Redesigning a minibinder for a globin-sensor domain

The target was a globin-sensor domain-containing protein from Oceanospirillaceae, possibly just one domain of it: MTNALSNSSLHTPVPELAIEQQTLSNFEALEKLIREYTGSAPRGDLINDYVDRGIELAADAGMKGFTRLQESWLRRIYTTLRDTGLNSSRSEAWRSICLESLYQPFFALTHIYRERPHGRYCLRSMNREMQIISHYII

The starting design was an 81-residue minibinder: MTFKEVEKELREIFKNVPKGSKEQADKAKELAEKLFGSDDKEITSLAQRLFALVPAAKADSKTFLKKLEEVLRIILKDLEE

Structure prediction before any mutation:
Amino acid sequence: MTNALSNSSLHTPVPELAIEQQTLSNFEALEKLIREYTGSAPRGDLINDYVDRGIELAADAGMKGFTRLQESWLRRIYTTLRDTGLNSSRSEAWRSICLESLYQPFFALTHIYRERPHGRYCLRSMNREMQIISHYII
Amino acid sequence: MTFKEVEKELREIFKNVPKGSKEQADKAKELAEKLFGSDDKEITSLAQRLFALVPAAKADSKTFLKKLEEVLRIILKDLEE
């Protein structure tokens, strides 16, 4: 995250890694929209915003040295997208884009588990699940 | 771990450890690890919100701790309602 040209350039440089209350509220609102969406249009914009925001929260935690917090954010994104994409009451287009978006939190999580002492159980579990899920991605 | 226990531990870290030190940031990290080890979703959600709003300790440990206390008080007030 090296976005030095943020909107804050109008006043003073914003300190690197500052997360504000509105960022959290926006993330939670996007999460609710994704979980509750029942339309047939594959709203990739909602997915992209949600994943981007969640990855930013996780990256911020990692830069602060809080690896378990970083994991918890990524797990939250992964679980939301997985559960939505496996929900048979949702349109196939919506389910498919949710499941396709799992790769972003998945790879971030595998990176954490590869470096964690005794992380290989978590790695095996996630790899097995993604292999199963990959059969549902069109 | 309860919200009062979290506040007590933060006060002890803030009171007993040199301000702005790596030790202070490390102890705050240890506190976060205890919160994320809980199966309680409310505690995990509290920790996510609490530490997300705190700037990196490395950049300014005094601001880190001040913001942490502010955010904790806001979150605890919201949860009491």

The site was mostly helical. From the binder's second helix, Lys29 met the target's loop residue Phe66, and Phe36 met target Arg68 and Leu69. From the third helix, Gln48 reached target Leu69, Ser72, Trp73 and Arg76, while Phe51 lay against target Phe66. Binder Arg49 and Leu53 shared target Leu24.

Every structure and binding verdict here was a prediction from a modelled interface, and nothing was measured. Each round made swaps in the binder and compared the result with the baseline, the best design so far.

In round one, Glu33 to Asp, Ala52 to Asn and Leu53 to Ala gave a binder predicted to hold more loosely. It had no reliable placement on the target. Leu53 had covered target Gln21 and Leu24, which alanine would struggle to do, but the other two positions had made light contacts too, so the blame was shared.

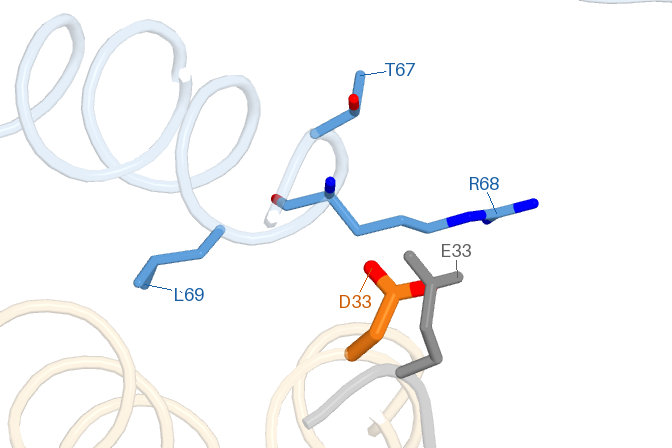
Glu33 to Asp, overlaid on the earlier pose near target Arg68 and Leu69, with the old side chain gray, the new one orange and target residues blue. Only one of the repeated predictions is pictured each time, with dashes for its possible hydrogen bonds; the text counts only contacts that most of the models share.

Round two brought Lys29 to Arg, Glu33 to Ile and Phe51 to Ile, which together worsened predicted binding. No trustworthy pose emerged. Lys29 and Phe51 had both leaned on target Phe66, so a disturbed fit to that ring was one possibility.

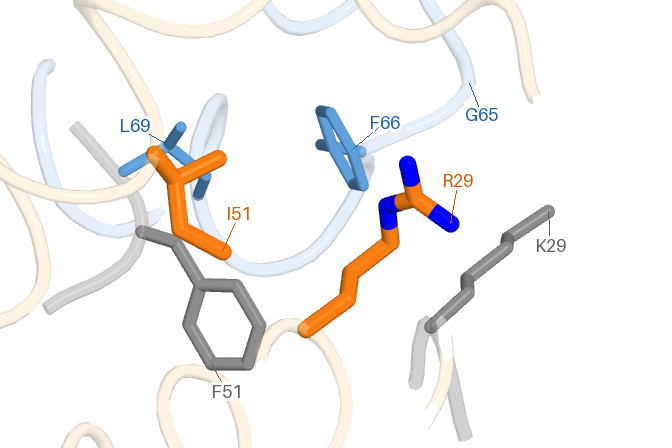
Phe51 to Ile and Lys29 to Arg, near target Phe66 and Leu69.

In round three, Phe36 to Met was expected to weaken binding. The model could not place the variant with confidence. Methionine is also hydrophobic, so I inferred that target Arg68 and Leu69 suited the broad, rigid ring better than a flexible chain.

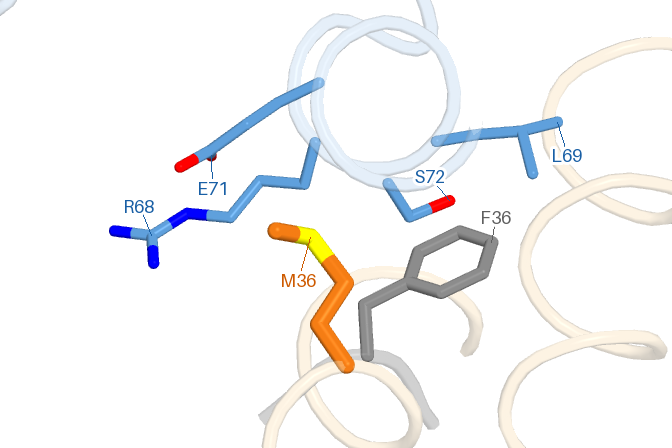
Phe36 to Met, overlaid on the earlier pose beside target Arg68, Leu69 and Ser72.

For round four, Glu33 to Arg, the computed call was worse. Glu33 had only grazed target Arg68, but reversing its charge could have introduced repulsion. With no dependable pose, that remained a guess.

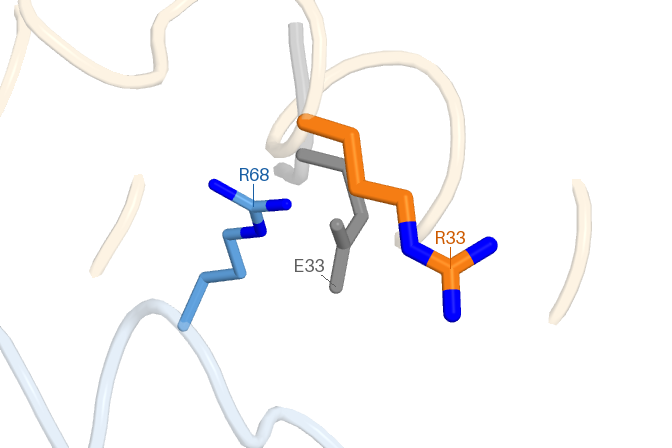
Glu33 to Arg, overlaid on the earlier pose near target Arg68.

Round five modified the binder through Lys29 to His, Phe36 to Lys and Leu53 to Pro, and predicted affinity fell. The docking was uncertain. Lysine could have put a positive charge beside target Arg68, and proline could have distorted the third helix where it met target Gln21 and Leu24.

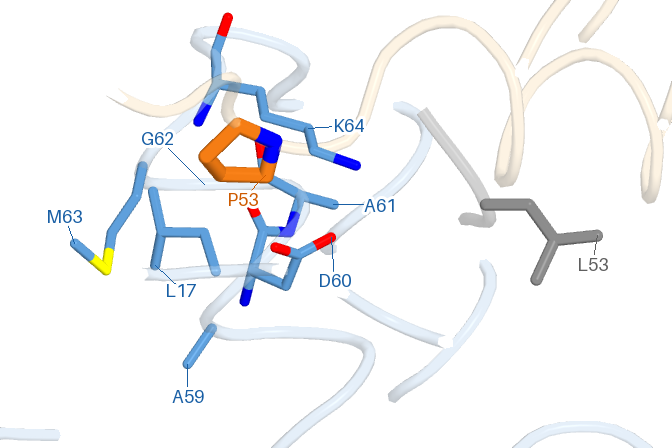
Leu53 to Pro, overlaid on the earlier pose near target Leu17, Met63 and Lys64.

With Ala28 to Phe, Arg49 to Met and Pro55 to Gln, round six gave looser predicted binding. Only Arg49 had made a firm contact, with target Leu24, and the variant's pose was too unsure to explain the loss. The starting design remained the baseline.

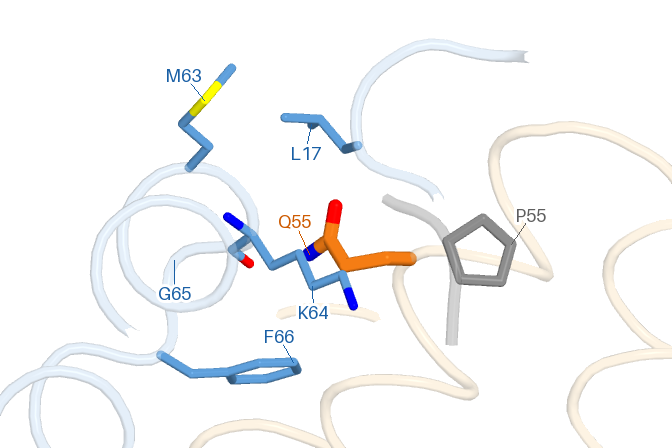
Pro55 to Gln, overlaid on the earlier pose near target Lys64 and Phe66.

Round seven tried Gln48 to His, which greatly improved predicted binding. Like glutamine, histidine hydrogen-bonded to target Ser72 and Arg76 and touched Trp73. It gave up target Leu69 and the bond to the Ser72 backbone, but its ring now lay against Ser72 and Arg76. The pose shifted, and binder Phe36 also reached target Ser72. A compact ring that offered both polar atoms and a flat face seemed to suit this spot. This became the baseline.

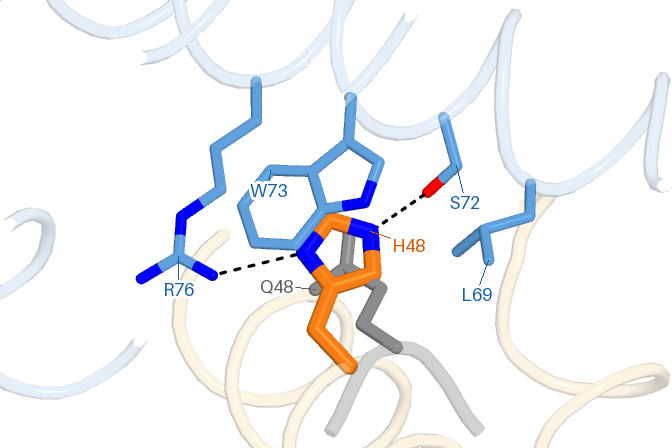
Gln48 to His, among target Leu69, Ser72, Trp73 and Arg76.

In round eight, Lys41 to Arg, Ala59 to Lys and Glu81 to Gln were expected to improve binding. Arg41 pressed against target Arg35, which lysine had only skimmed. The charges were alike, though arginines can stack their flat ends. Lys59 gave an idle loop position a contact with target Val14 and a salt bridge to Glu16, while Gln81 made no lasting contact. No swap could be credited alone, and all three entered the baseline.

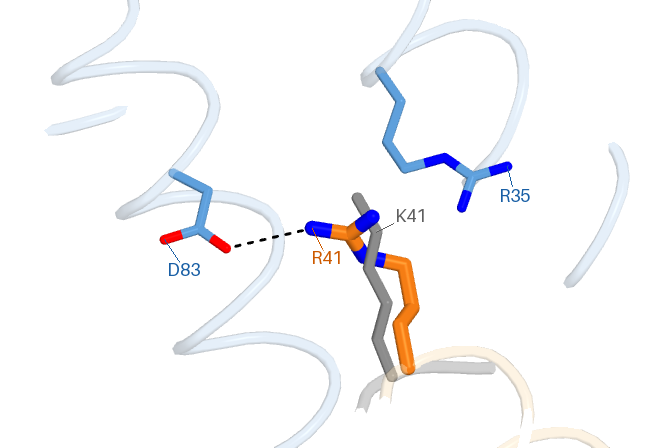
Lys41 to Arg, with target Arg35 and Asp83.

For round nine, Thr44 to Gln, Ser45 to Ala and His48 to Thr, the computed call was far worse. No convincing pose remained. All three positions had touched target Arg76, and threonine was probably too short to replace the histidine's contacts, though the swaps were not separated.

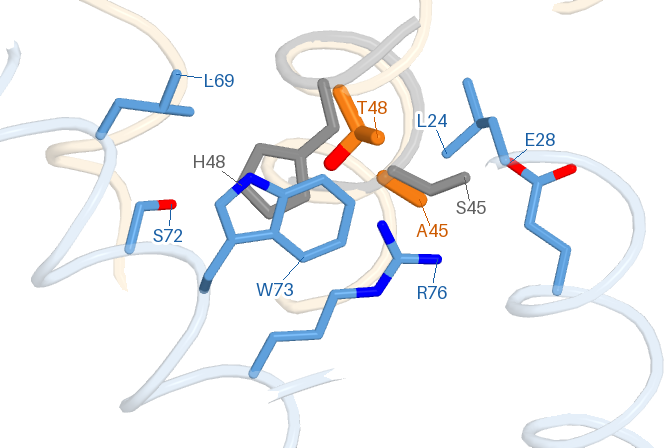
His48 to Thr and Ser45 to Ala, overlaid on the earlier pose near target Glu28, Ser72 and Arg76.

Round ten changed only Ser45 to Trp, and predicted affinity fell sharply. Serine had brushed target Glu28 and Arg76, whereas tryptophan rested against Glu28 and hydrogen-bonded to it. But the binder moved, gaining contact with target Ile19, losing the Ala56 contact with target Leu17, and passing the salt bridge with target Glu16 from Lys59 to Lys58. The bulk apparently cost more in overall fit than the new bond repaid.

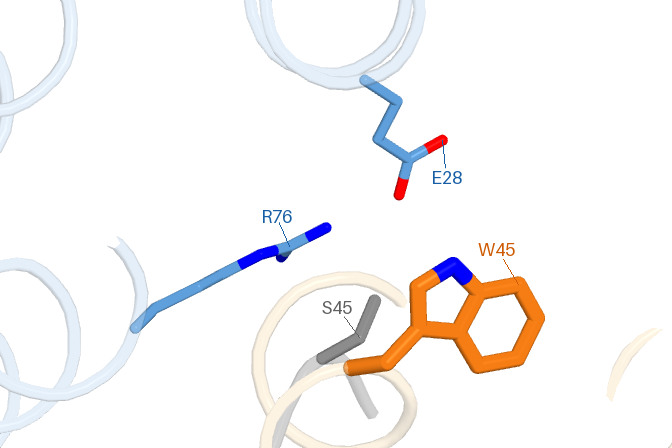
Ser45 to Trp, with target Glu28 and Arg76.

With Arg41 to Leu in round eleven, the binder was predicted to hold more loosely. Leucine left target Arg35 for Arg76 and Thr79. Several binder residues picked up target Ile19, but the Phe36 backbone bond to target Ser72 and the Lys59 salt bridge disappeared. Removing a like-charge pair had not helped, perhaps because this charged patch suited arginine's long, polar side chain.

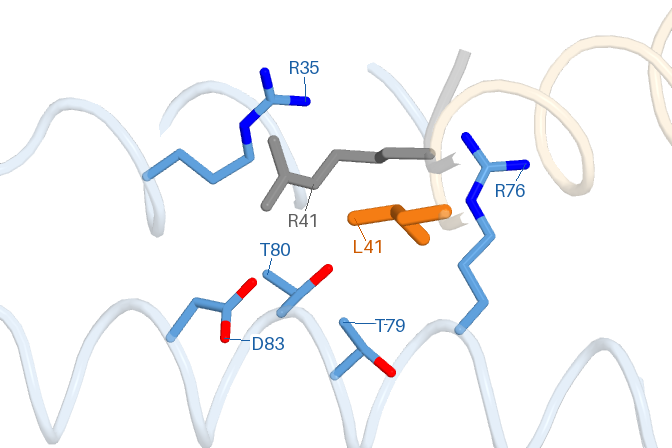
Arg41 to Leu, near target Arg35, Arg76, Thr79 and Asp83.

Round twelve combined His48 to Trp, Phe51 to Tyr and Lys59 to Val, which made predicted binding much worse. Trp48 spread onto target Leu24, Phe27 and Leu69 but lost the hydrogen bond to Arg76. Tyr51 added target Leu17, and Val59 let go of the target. The pose moved and binder Thr44 came off target Arg76, suggesting that the larger rings might have displaced the helix.

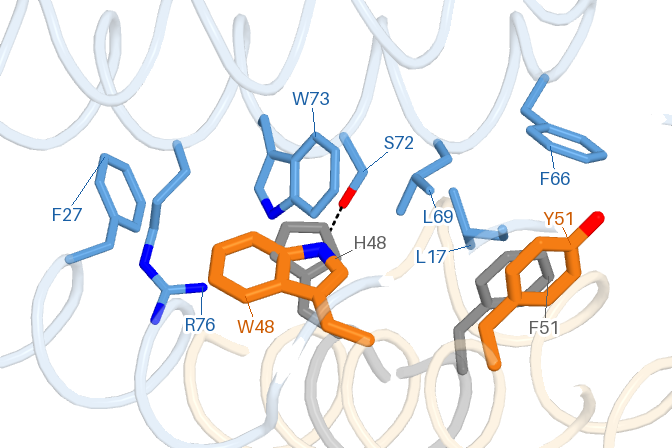
His48 to Trp and Phe51 to Tyr, near target Phe27, Phe66, Trp73 and Arg76.

In round thirteen, Arg41 to Ile, Glu42 to Leu and Lys67 to Arg were expected to weaken binding. Isoleucine, like leucine before it, traded target Arg35 for Arg76 and Thr79. Position 42 stayed clear of the target, and Arg67 found target Gln21, but binder Arg49 lost target Leu24. The result fitted a preference for arginine at 41 without isolating it.

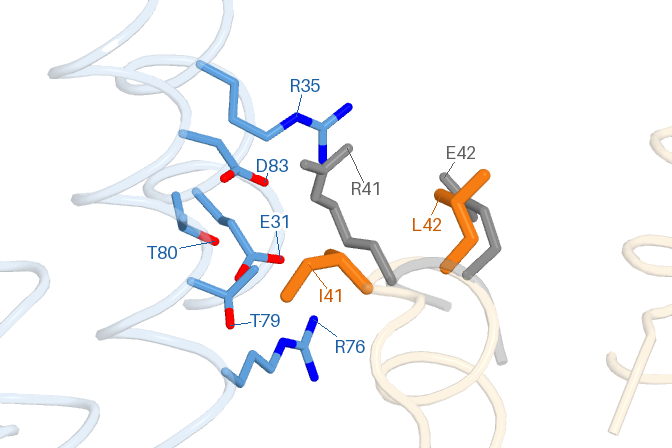
Arg41 to Ile and Glu42 to Leu, near target Arg35, Arg76 and Thr79.

For round fourteen, Lys29 to Glu, Phe36 to Tyr and Phe51 to Pro, the computed call was far worse. Tyr36 kept the ring's neighbours but lost the backbone bond to target Ser72. As the pose changed, Pro51 left target Phe66 and Leu69 for Ala4, and Glu29 also drifted toward the target's N terminus. Proline within a helix was a natural suspect, as was the new approach of binder Asp78 to the similarly charged target Glu28.

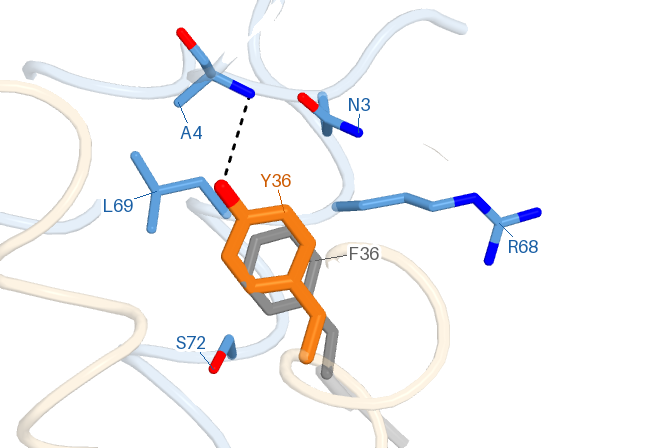
Phe36 to Tyr, near target Arg68, Leu69 and Ser72.

Round fifteen introduced Arg41 to Tyr, Glu42 to Ile and His48 to Ile, and predicted affinity dropped steeply. Tyr41 made broad contact, including a hydrogen bond to target Glu31, while Ile42 stayed off the interface. Ile48 touched target Leu24, Ser72 and Trp73, but its side chain could form neither of histidine's hydrogen bonds. That loss plausibly contributed, along with a shift in the pose.

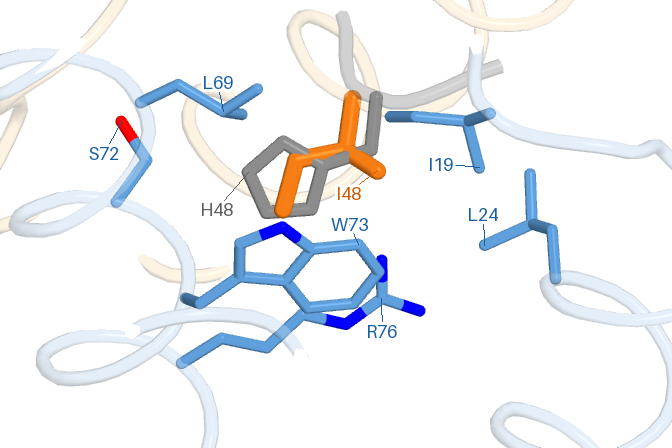
His48 to Ile, near target Leu24, Ser72, Trp73 and Arg76.

With Phe51 to His, Ala52 to Val and Ile74 to Asn, round sixteen gave tighter predicted binding. His51 kept a ring against target Phe66 and Leu69. Val52 settled onto target Glu20 and Leu24, which alanine had scarcely reached, and binder Leu53 regained target Gln21 and Leu24. Asn74 made no steady contact. Fuller packing around target Leu24 was a reasonable explanation, though untested alone, and the gain came despite losing the Lys59 salt bridge and the Ala56 contact. All three swaps joined the baseline.

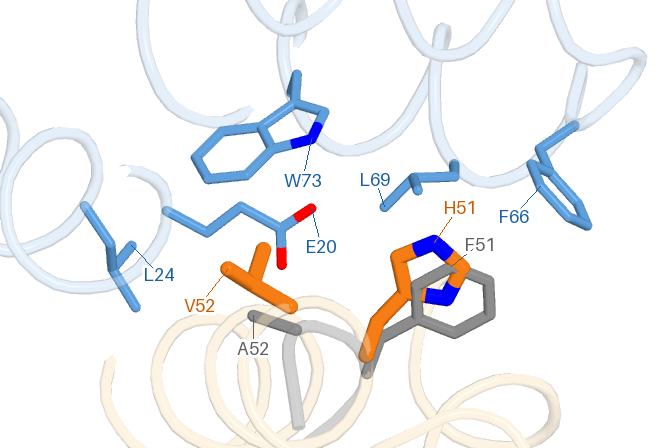
Ala52 to Val and Phe51 to His, with target Glu20, Leu24, Phe66 and Leu69.

Round seventeen tried His48 to Met, which greatly worsened predicted binding. The model no longer found a credible pose. Methionine offered neither a ring nor good hydrogen bonding to target Ser72 and Arg76, and as a lone swap it pointed directly to the importance of His48.

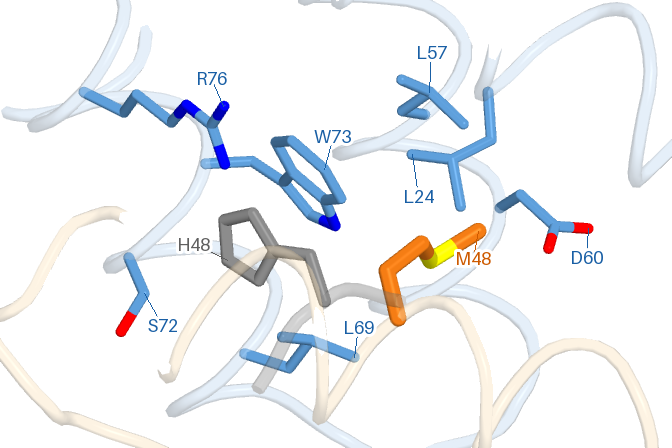
His48 to Met, near target Ser72, Trp73 and Arg76.

In round eighteen, Phe36 to Tyr, His48 to Asn and His51 to Arg were expected to weaken binding severely. The placement was again unreliable. Asparagine was polar but lacked the ring, and all three swaps altered side chains on the target's Phe66 to Arg76 stretch, so their effects could not be untangled.

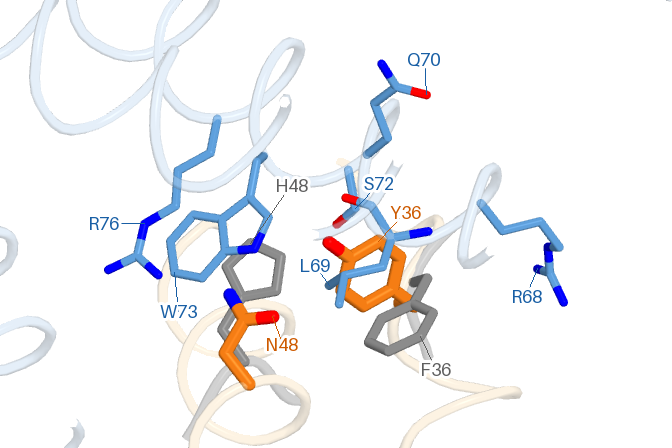
His48 to Asn and Phe36 to Tyr, overlaid on the earlier pose near target Arg68, Ser72 and Arg76.

For round nineteen, Thr44 to Val, Arg49 to Lys and Leu53 to Ile, the computed call was far worse. Val44 kept only a faint touch on target Arg76. Lys49 held target Leu24 but lost arginine's salt bridge to Glu28, and Ile53 came away from target Gln21 and Leu24. The pose shifted, and new contacts elsewhere did not compensate. Each swap looked conservative, yet each gave up an interaction.

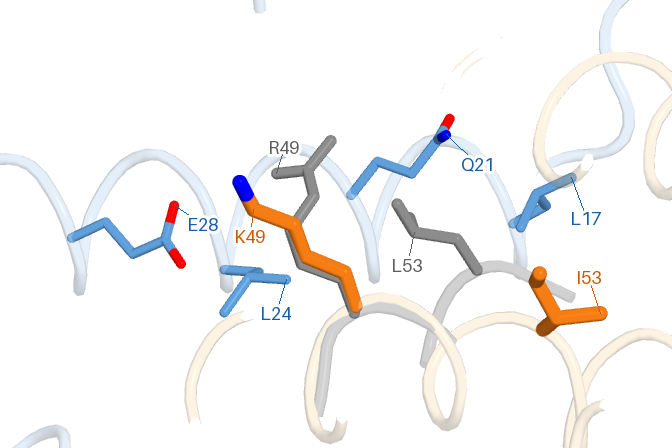
Arg49 to Lys and Leu53 to Ile, near target Gln21, Leu24 and Glu28.

The best design overall was that of round sixteen: MTFKEVEKELREIFKNVPKGSKEQADKAKELAEKLFGSDDREITSLAHRLHVLVPAAKKDSKTFLKKLEEVLRNILKDLEQ

It carried Lys41 to Arg, Gln48 to His, Phe51 to His, Ala52 to Val, Ala59 to Lys, Ile74 to Asn and Glu81 to Gln. Its interface was confidently modelled, and it was predicted to bind far better than the start.

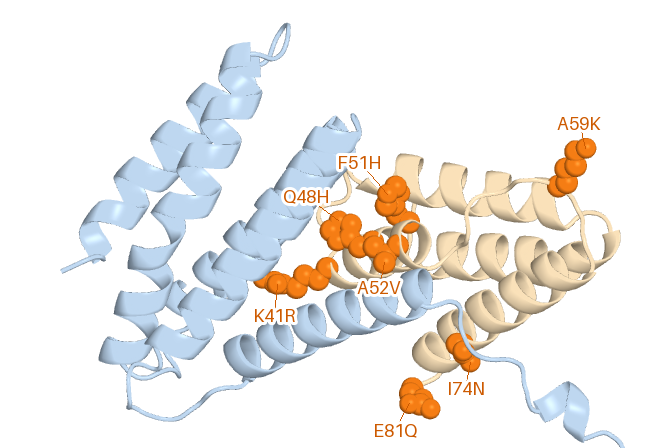
The final complex, with the target pale blue, the binder pale orange and side chains that differ from the start as orange spheres.

So what did this target want? Above all, the predictions favored histidine at binder position 48, hydrogen-bonding to target Ser72 and Arg76 and resting on Trp73. They favored phenylalanine at 36, against target Arg68, Leu69 and Ser72, and arginine at 41, which in the final model lay beside target Arg35, hydrogen-bonded to Thr80 and formed a salt bridge with Asp83.

On evidence from combined swaps, they also favored a modest ring at binder position 51 against target Phe66 and Leu69, and threonine at 44 against target Arg76. Around target Leu24 they preferred binder Val52, Leu53 and Arg49, the last also pairing with target Glu28.

The predictions argued against replacing His48, putting tryptophan at 45, an aliphatic side chain at 41 or arginine at 33, and, less certainly, placing proline in the third helix. They favored a snug fit that preserved the polar contacts at target Ser72 and Arg76 over bulk that merely touched more of the target.